# Designing a minibinder for a LAGLIDADG homing endonuclease domain

How can a small protein cover a largely hydrophobic surface while satisfying the polar groups around it? This site, on an archaeal protein containing a LAGLIDADG homing endonuclease domain, spreads phenylalanine, leucine and isoleucine side chains over helices, strands and loops, alongside acidic residues and exposed backbone.

Target sequence: MEGTILKSLTEIRFGVKSELFANDIHRLLKTLGIISTLTFAPRIKQKSGQHRVHIYRKENFIKFKEIGFSIPFLEERFEQLMKKYKIAENSGGSPR

Starting 87-residue minibinder: PRRVRIRRRNGPFVPKPPANPSDAGLLFFAGLLLALIVRYRRRGSAASRRQARYLERMLRLLAENLSEPTTQQFRIGGEIWEMTVTN

Co-folded model of the target and the binder:
């Protein structure tokens, strides 16, 4: 949960153990016009290291929203992110 | 190795939280992959179908990173799609 949309509402982040998979995520986002950053975190508390794909900036959050899917268990934090960056809400309501 | 099935569902949208909260990010990304897979399957070209098969391989790799088998529903373009991951 905490690793997807940070509580600070600054980024959308994907953390995985496979470098190749992280590279695939990064490349996929690029094909959607979403600029992302790859990092490696050698240790995160009591967990082994992970590769991370980070998405920053309003422009990229807009493009992410435009993909048009929803998963209710992350909806609240995603809506908080949209509000922080003043990204237009659905004109007719939730896309659910 | 895990198996992944995706299919369109007729019926009510019944989303559920993941059994393991640590999988939430991967399942969010699974929704992204499914939205793209559906889009490419519908374009009707051989190139688009090839892209969909590539994305399906990515979805299988994602499924290997899940803590456990799961079934999840996603709302995509006014439709409901279901992903089932089994051992």
């Amino acid at each position: 949960m905490e690793g997807t949309i940070l509580k600070s509402l600054t980024e959308i982040r994907f953390g995985v153990k496979s470098e190749l998979f992280a590279n695939d995520i990064h490349r996929l986002l690029k094909t959607l016009g979403i600029i992302s950053t790859l990092t490696f975190a050698p240790r995160i508390k009591q967990k082994s290291g992970q590769h991370r794909v980070h998405i920053y900036r309003k422009e990229n959050f807009i493009k992410f929203k435009e993909i048009g899917f929803s998963i209710p268990f992350l909806e609240e934090r995603f809506e908080q992110l949209m509000k922080k960056y003043k990204i237009a809400e659905n004109s007719g309501g939730s896309p659910r | 190795p895990r198996r992944v099935r995706i299919r369109r569902r007729n019926g009510p949208f019944v989303p559920k939280p993941p059994a393991n909260p640590s999988d939430a990010g991967l399942l969010f990304f699974a929704g992204l992959l499914l939205a793209l897979i559906v889009r490419y399957r519908r374009r009707g070209s051989a190139a688009s179908r090839r892209q969909a098969r590539y994305l399906e391989r990515m979805l299988r790799l994602l499924a290997e990173n899940l803590s456990e088998p799961t079934t999840q529903q996603f709302r995509i373009g006014g439709e409901i799609w279901e992903m089932t991951v089994t051992n």

All structures and effects on binding described here are calculated, and none is measured. Each variant is made from, and compared with, the best design so far, called the template.

## Variant 1: A24R+L61R+R75V

What happens when helices 1 and 2 each gain an arginine and strand 2 trades one for valine?

Prediction: The variant ranks about the same, and the template stays. Binder Arg24 touches target Phe73 as alanine does, while Arg61 loses leucine's contact with target Phe21. Binder Val75 gains backbone hydrogen bonding to target Ser70, which may offset that loss.

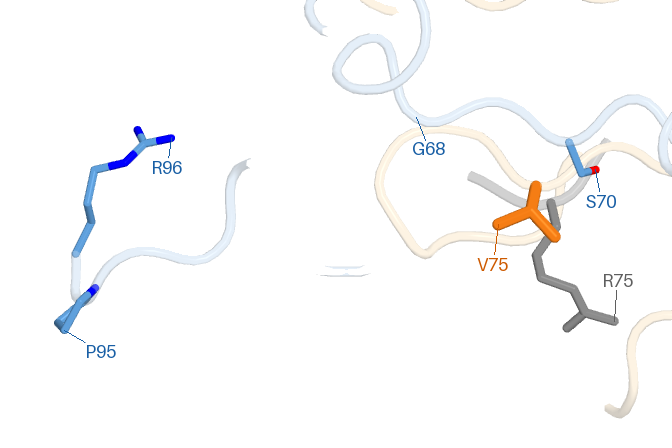
R75V near target Gly68 and Ser70, with the old side chain gray, the new one orange and target residues blue. Only one of the repeated predictions is pictured each time, with dashes for its possible hydrogen bonds; only those that persist from model to model count as bonds in the text.

## Variant 2: P17I+F28V

How does the binder fare with isoleucine in a loop and valine in helix 1?

Prediction: It ranks far worse and cannot be placed reliably on the target. In the template, binder Phe28 sits among target Phe14, Phe64, Phe69, Ile71 and Leu74. Valine is probably too small to fill this pocket, although P17I may contribute.

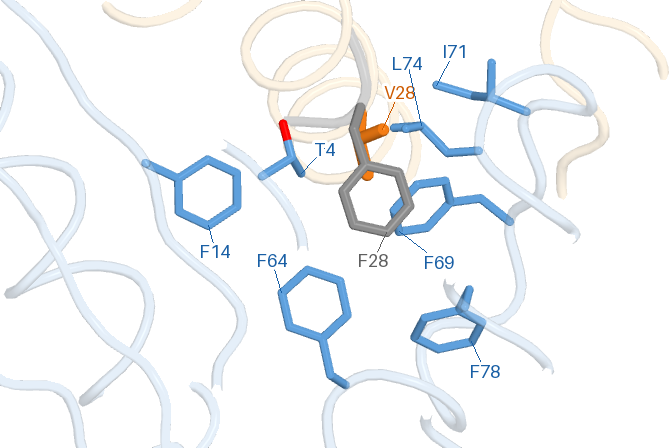
F28V laid onto the template's pose, among target Phe14, Phe64, Phe69 and Leu74.

## Variant 3: P17W+F29M+L61R

What follows from a loop tryptophan, a methionine in helix 1 and an arginine in helix 2?

Prediction: Predicted affinity rises, and this becomes the template. Binder Trp17 lies against target Phe73, which proline only grazes. Binder Met29 keeps target Phe14 and Ile25 but exchanges target Phe21 for Leu29. The pose shifts, and binder Arg61 rests on target Phe21 while forming a salt bridge with Asp24. It does neither in variant 1, so its usefulness seems to depend on context.

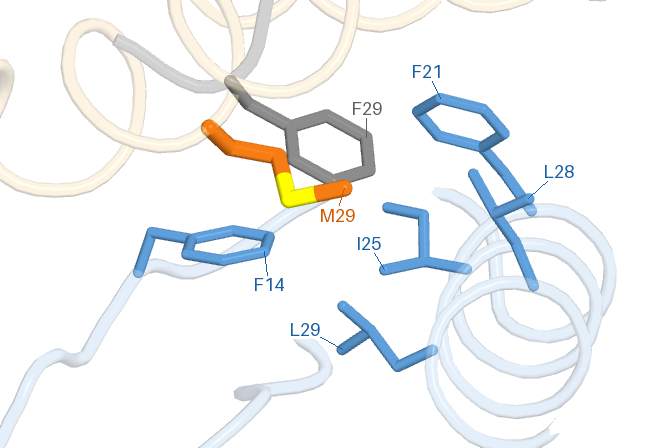
F29M beside target Phe14, Phe21, Ile25 and Leu29.

## Variant 4: S22E+F28Y

Does it matter if helix 1 gains a glutamate and a ring hydroxyl?

Prediction: Predicted affinity is essentially unchanged, so neither substitution is kept. Binder Tyr28 stays in the pocket and hydrogen bonds to the backbone of target Leu74, but loses target Ile71. The bond may merely repay the cost of burying a hydroxyl. Binder Glu22, like serine, makes no lasting contact.

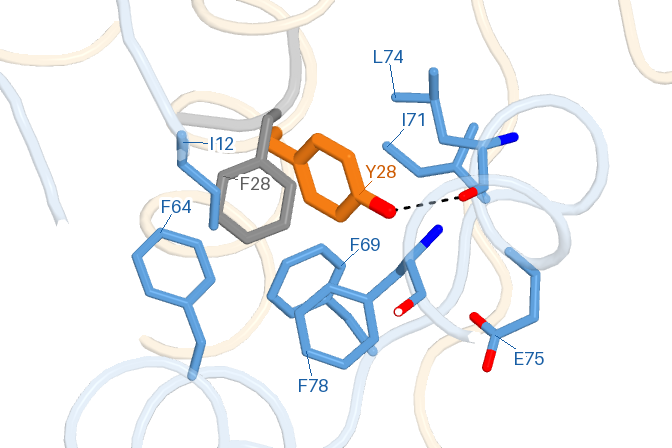
F28Y among target Ile12, Phe64, Phe69, Leu74 and Phe78.

## Variant 5: P18E+L62H

What do polar replacements for a loop proline and a helix 2 leucine do?

Prediction: The variant ranks level with the template, which stays. Binder Glu18 loses target Phe73, and position 62 moves from target Phe21 to Met1. In the shifted pose, binder Pro21 reaches target Phe73, perhaps compensating.

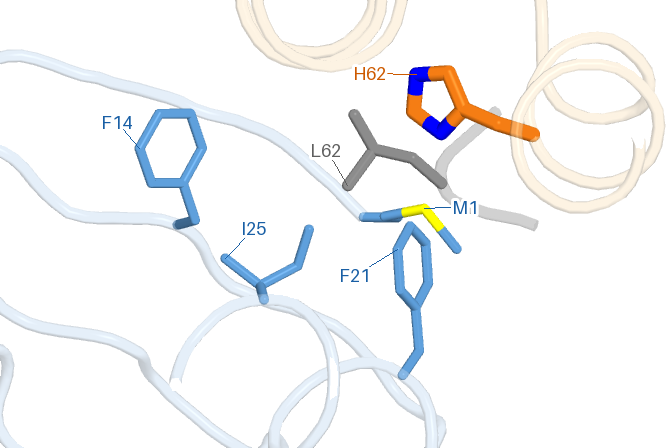
L62H with target Met1, Phe14, Phe21 and Ile25.

## Variant 6: W17I+G77H

How do isoleucine and histidine compare with tryptophan and glycine in these loops?

Prediction: Predicted affinity falls. Binder His77 hydrogen bonds to the backbone of target Ile67 and Gly68, but Ile17 loses target Phe73 and the pose moves. The new bonds apparently cannot make up for the lost packing, although neither substitution is tested alone.

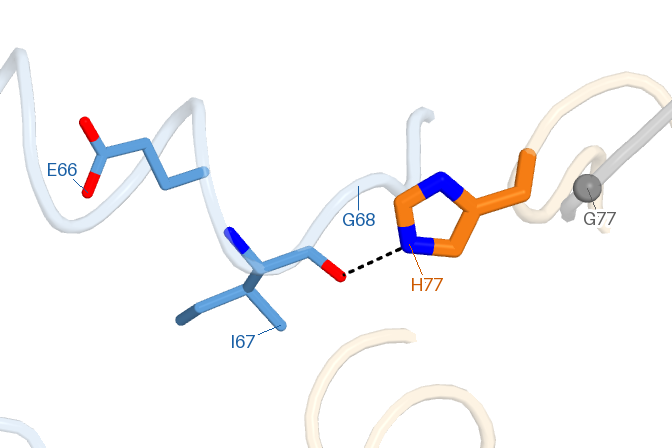
G77H beside target Glu66, Ile67 and Gly68.

## Variant 7: A19G+A24V+L27F+F28N

What comes of a loop glycine together with valine, phenylalanine and asparagine in helix 1?

Prediction: The calculation strongly disfavors this variant and finds no dependable pose. In the template, binder Ala24 and Leu27 meet target Phe73, so larger residues might crowd it. A small polar asparagine also seems a poor match for the target's aromatic pocket, echoing variant 2.

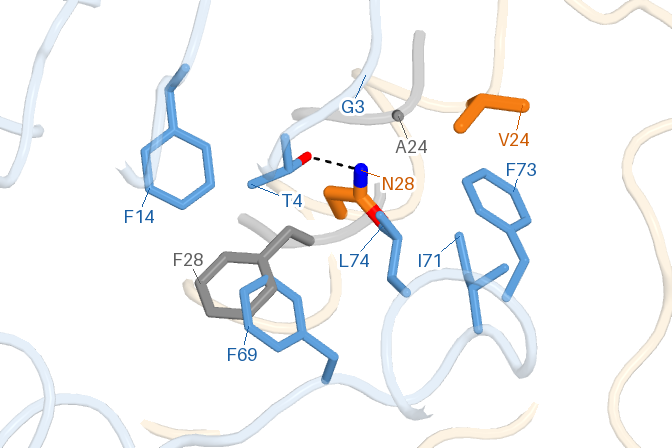
F28N+A24V with target Phe14, Phe69, Ile71 and Phe73.

## Variant 8: K16I+W17V+L32S+I76E

Where do two branched loop residues, a helix 1 serine and a strand 2 glutamate leave the design?

Prediction: It ranks far worse. Binder Leu32 touches target Phe64, Ile67 and Phe69, whereas serine retains only Ile67. Binder Val17 loses target Phe73, and Glu76 brings a charge against target Phe69 as the pose shifts. Poorer hydrophobic coverage is a likely cause.

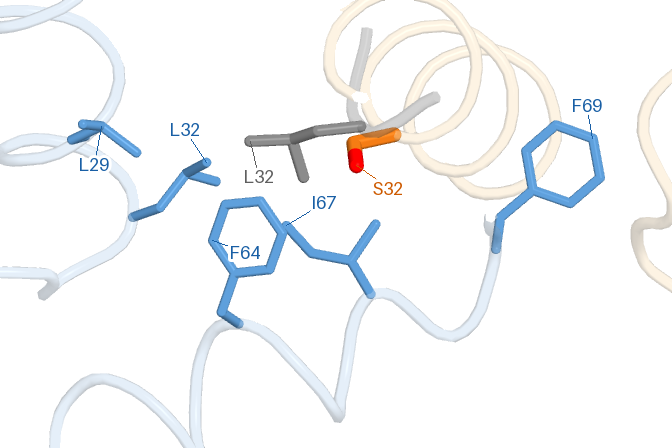
L32S facing target Phe64, Ile67 and Phe69.

## Variant 9: A19P+F28Y+M29L+G44S

What if tyrosine and leucine sit side by side in helix 1, with proline and serine in loops?

Prediction: This variant ranks better and becomes the template. Binder Tyr28 gains target Thr4, Ile5, Phe14 and Leu74 while giving up Ile12 and Phe78. Binder Leu29 keeps target Phe14 and Ile25, and binder Leu36 regains target Leu28. Neither loop substitution makes a stable contact, though proline may stiffen its loop. Since F28Y brings no gain in variant 4, tyrosine alone cannot take the credit.

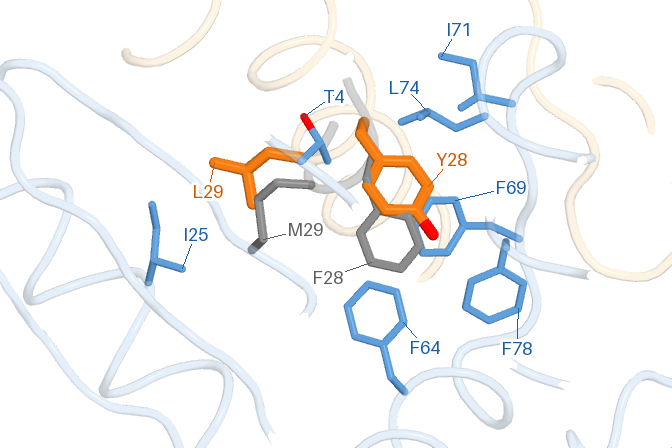
F28Y+M29L with target Thr4, Ile25, Phe64, Phe69 and Leu74.

## Variant 10: R61H+F74L+R75K

What is the effect of histidine in helix 2 with leucine and lysine in strand 2?

Prediction: Predicted affinity is lower. Binder His61 still touches target Phe21 but lacks the salt bridge to Asp24, plausibly because histidine is shorter and mostly neutral. That loss is the likeliest cause, since binder Leu74 keeps target Ile71 and adds Phe69, while binder Lys75 preserves the backbone bond to target Ser70.

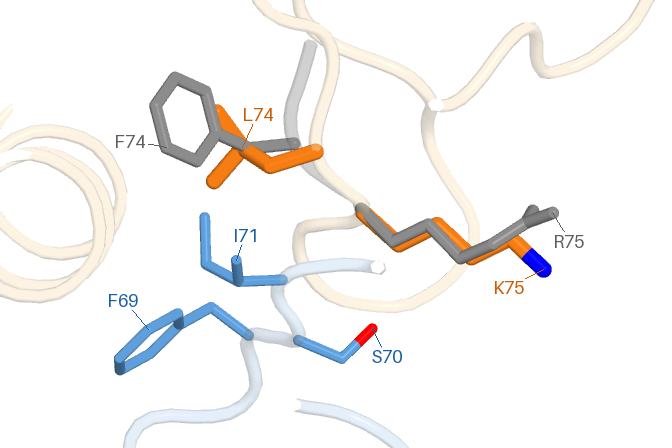
R75K+F74L beside target Phe69, Ser70 and Ile71.

## Variant 11: P15L+Y28F+G31V

How does a loop leucine combine with phenylalanine and valine in helix 1?

Prediction: Predicted affinity falls sharply. Binder Leu15 retains target Pro72, and Phe28 keeps most pocket contacts. Binder Val31 now presses on target Phe69 and Ile71, while binder Leu32 and Ala35 lose target Phe69. Glycine may allow a close approach of the helix that valine obstructs.

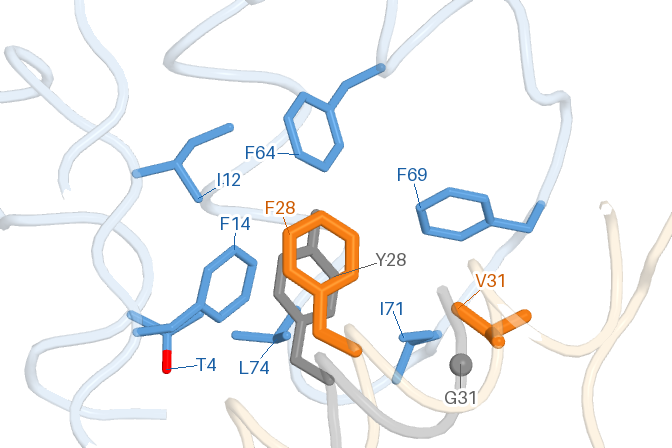
Y28F+G31V with target Phe14, Phe64, Phe69 and Ile71.

## Variant 12: W17F+L29I+L36M+I76V

What do four conservative hydrophobic substitutions across a loop, helix 1 and strand 2 produce?

Prediction: The result ranks far worse. Yet binder Phe17 keeps target Phe73 and loses only Met1, binder Ile29 adds target Phe21, and binder positions 36 and 76 keep their partners. The contacts do not explain so large a drop.

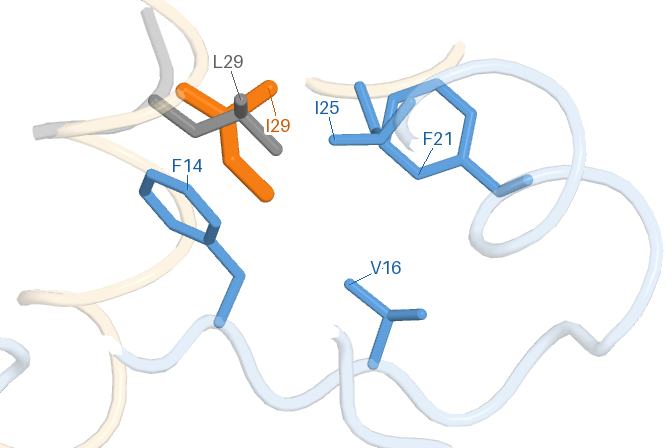
L29I near target Phe14, Val16, Phe21 and Ile25.

## Variant 13: P18A+L36D+R75K+G77E

What happens when two acidic residues arrive with a loop alanine and a strand lysine?

Prediction: The variant is heavily disfavored by the calculation, and its placement is uncertain. In the template, binder Leu36 covers target Leu28 and Leu32, where aspartate would probably bury an unpaired charge. The loop substitutions may also disturb packing on target Phe73 and backbone pairing with target Gly68.

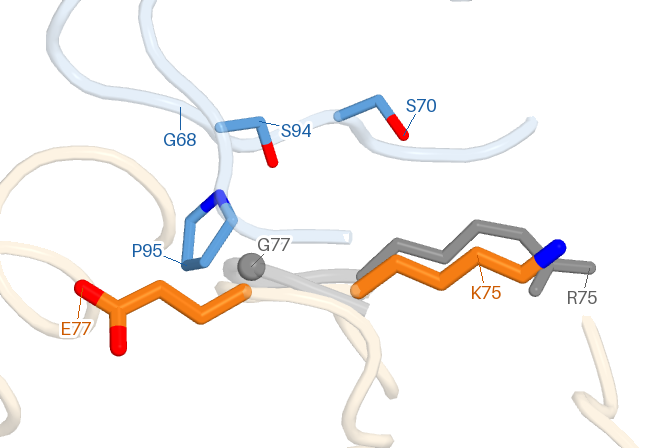
R75K+G77E laid onto the template's pose, near target Gly68 and Ser70.

## Variant 14: F13I+L33M+R61F+F74D

How does the design respond when helix 2 loses a charge, strand 2 gains one and two hydrophobic residues change shape?

Prediction: It ranks far worse, with no trustworthy pose. Binder Phe61 cannot form a salt bridge with target Asp24, and Asp74 replaces a ring that covers target Ile71. Either could be costly, as could altering binder Phe13, which rests on target Pro72.

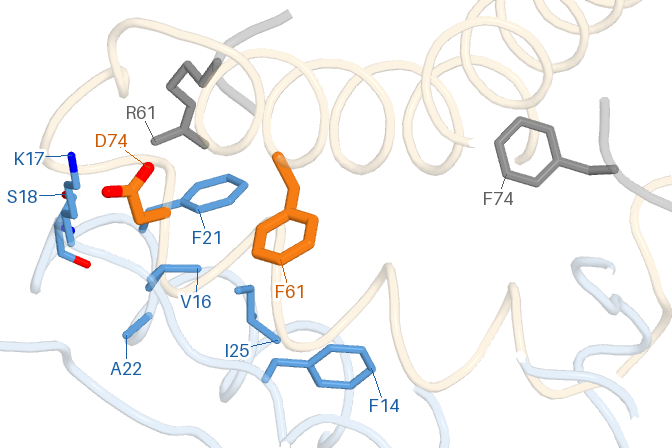
R61F+F74D laid onto the template's pose, with target Phe14, Val16, Phe21 and Ile25.

## Variant 15: S22E+S67P

What results from replacing a helix 1 serine with glutamate and a loop serine with proline?

Prediction: Predicted affinity is higher, and both substitutions enter the template. Neither position steadily touches the target before or after, although binder Gln72 now reaches target Ile71. The contacts explain little here. Proline may restrain the loop, but its effect is not isolated.

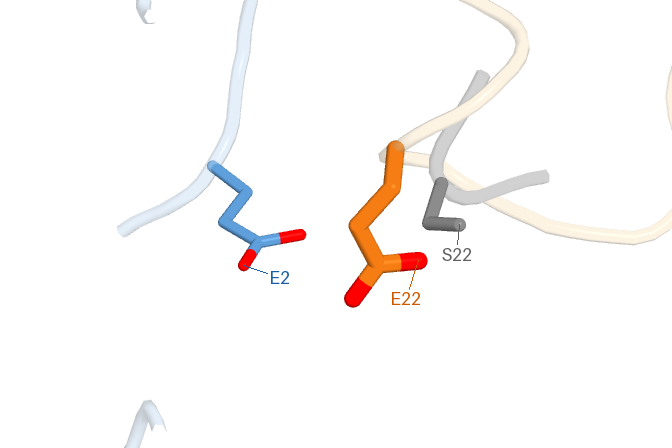
S22E with target Glu2.

## Variant 16: L27V+L33F+R39H

How does helix 1 fare with valine, phenylalanine and histidine?

Prediction: Predicted affinity is much lower. Binder Phe33 gains packing on target Phe21, Ile25 and Leu28, and binder Val27 keeps target Phe73. However, binder His39 loses arginine's hydrogen bond to the backbone of target Glu66, and binder Gln72 leaves target Ile71. These losses may matter, but do not clearly account for the size of the drop.

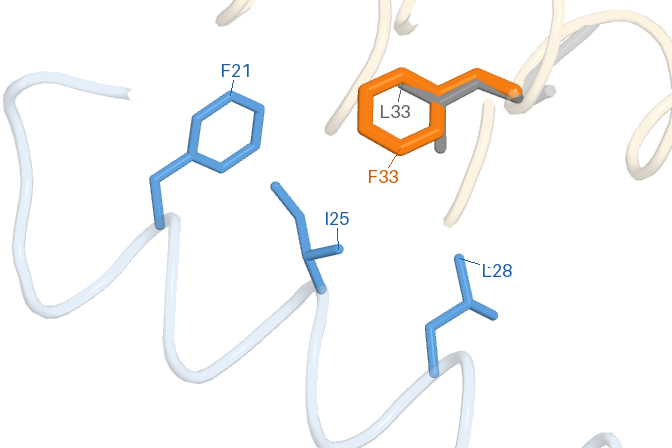
L33F beside target Phe21, Ile25 and Leu28.

## Variant 17: W17P+Y28F+R61L

What if three positions return to their starting residues?

Prediction: The variant ranks far worse. Binder Phe28 still fills the pocket, but Pro17 only brushes target Phe73, and Leu61 loses target Phe21 and Asp24. This suggests that binder Trp17, Arg61 or both matter, consistent with variants 6 and 10.

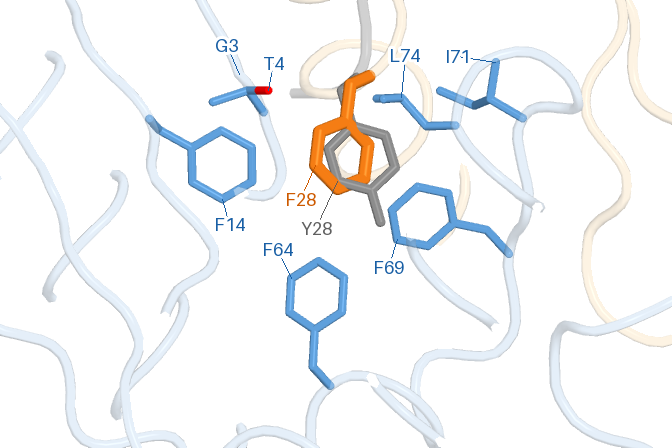
Y28F among target Thr4, Phe14, Phe64, Phe69 and Leu74.

## The final design

Variant 15 is the best overall and ranks far better than the start. It carries P17W+A19P+S22E+F28Y+F29L+G44S+L61R+S67P.

Final sequence: PRRVRIRRRNGPFVPKWPPNPEDAGLLYLAGLLLALIVRYRRRSSAASRRQARYLERMLRRLAENLPEPTTQQFRIGGEIWEMTVTN

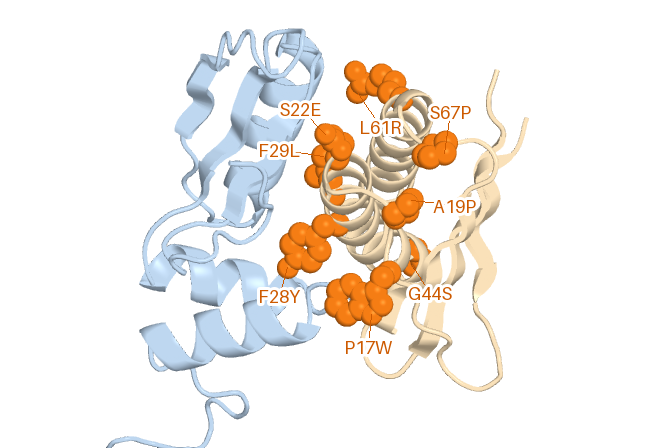
The final complex, with the target pale blue, the binder pale orange and side chains that differ from the start as orange spheres.

## What this target wants from a binder

The predictions favor a hydrophobic face on helix 1. Binder position 28 suits tyrosine or phenylalanine, set among target Phe14, Phe64 and Phe69. Leucines at binder positions 29, 32 and 36 cover the adjoining surface, and Gly31 appears to leave room for close packing.

Around this core, the favored designs place binder Trp17 on target Phe73, binder Phe74 on target Ile71, and binder Arg61 across target Phe21 to Asp24. The binder's backbone at positions 75 and 77 pairs with target Ser70 and Gly68.

Because the substitutions come in groups, individual roles remain inferences. The calculations disfavor combinations that shrink binder position 17, remove the ring at 28, enlarge 31, put polar or charged residues at 32, 36 or 74, or give up the salt bridge at 61.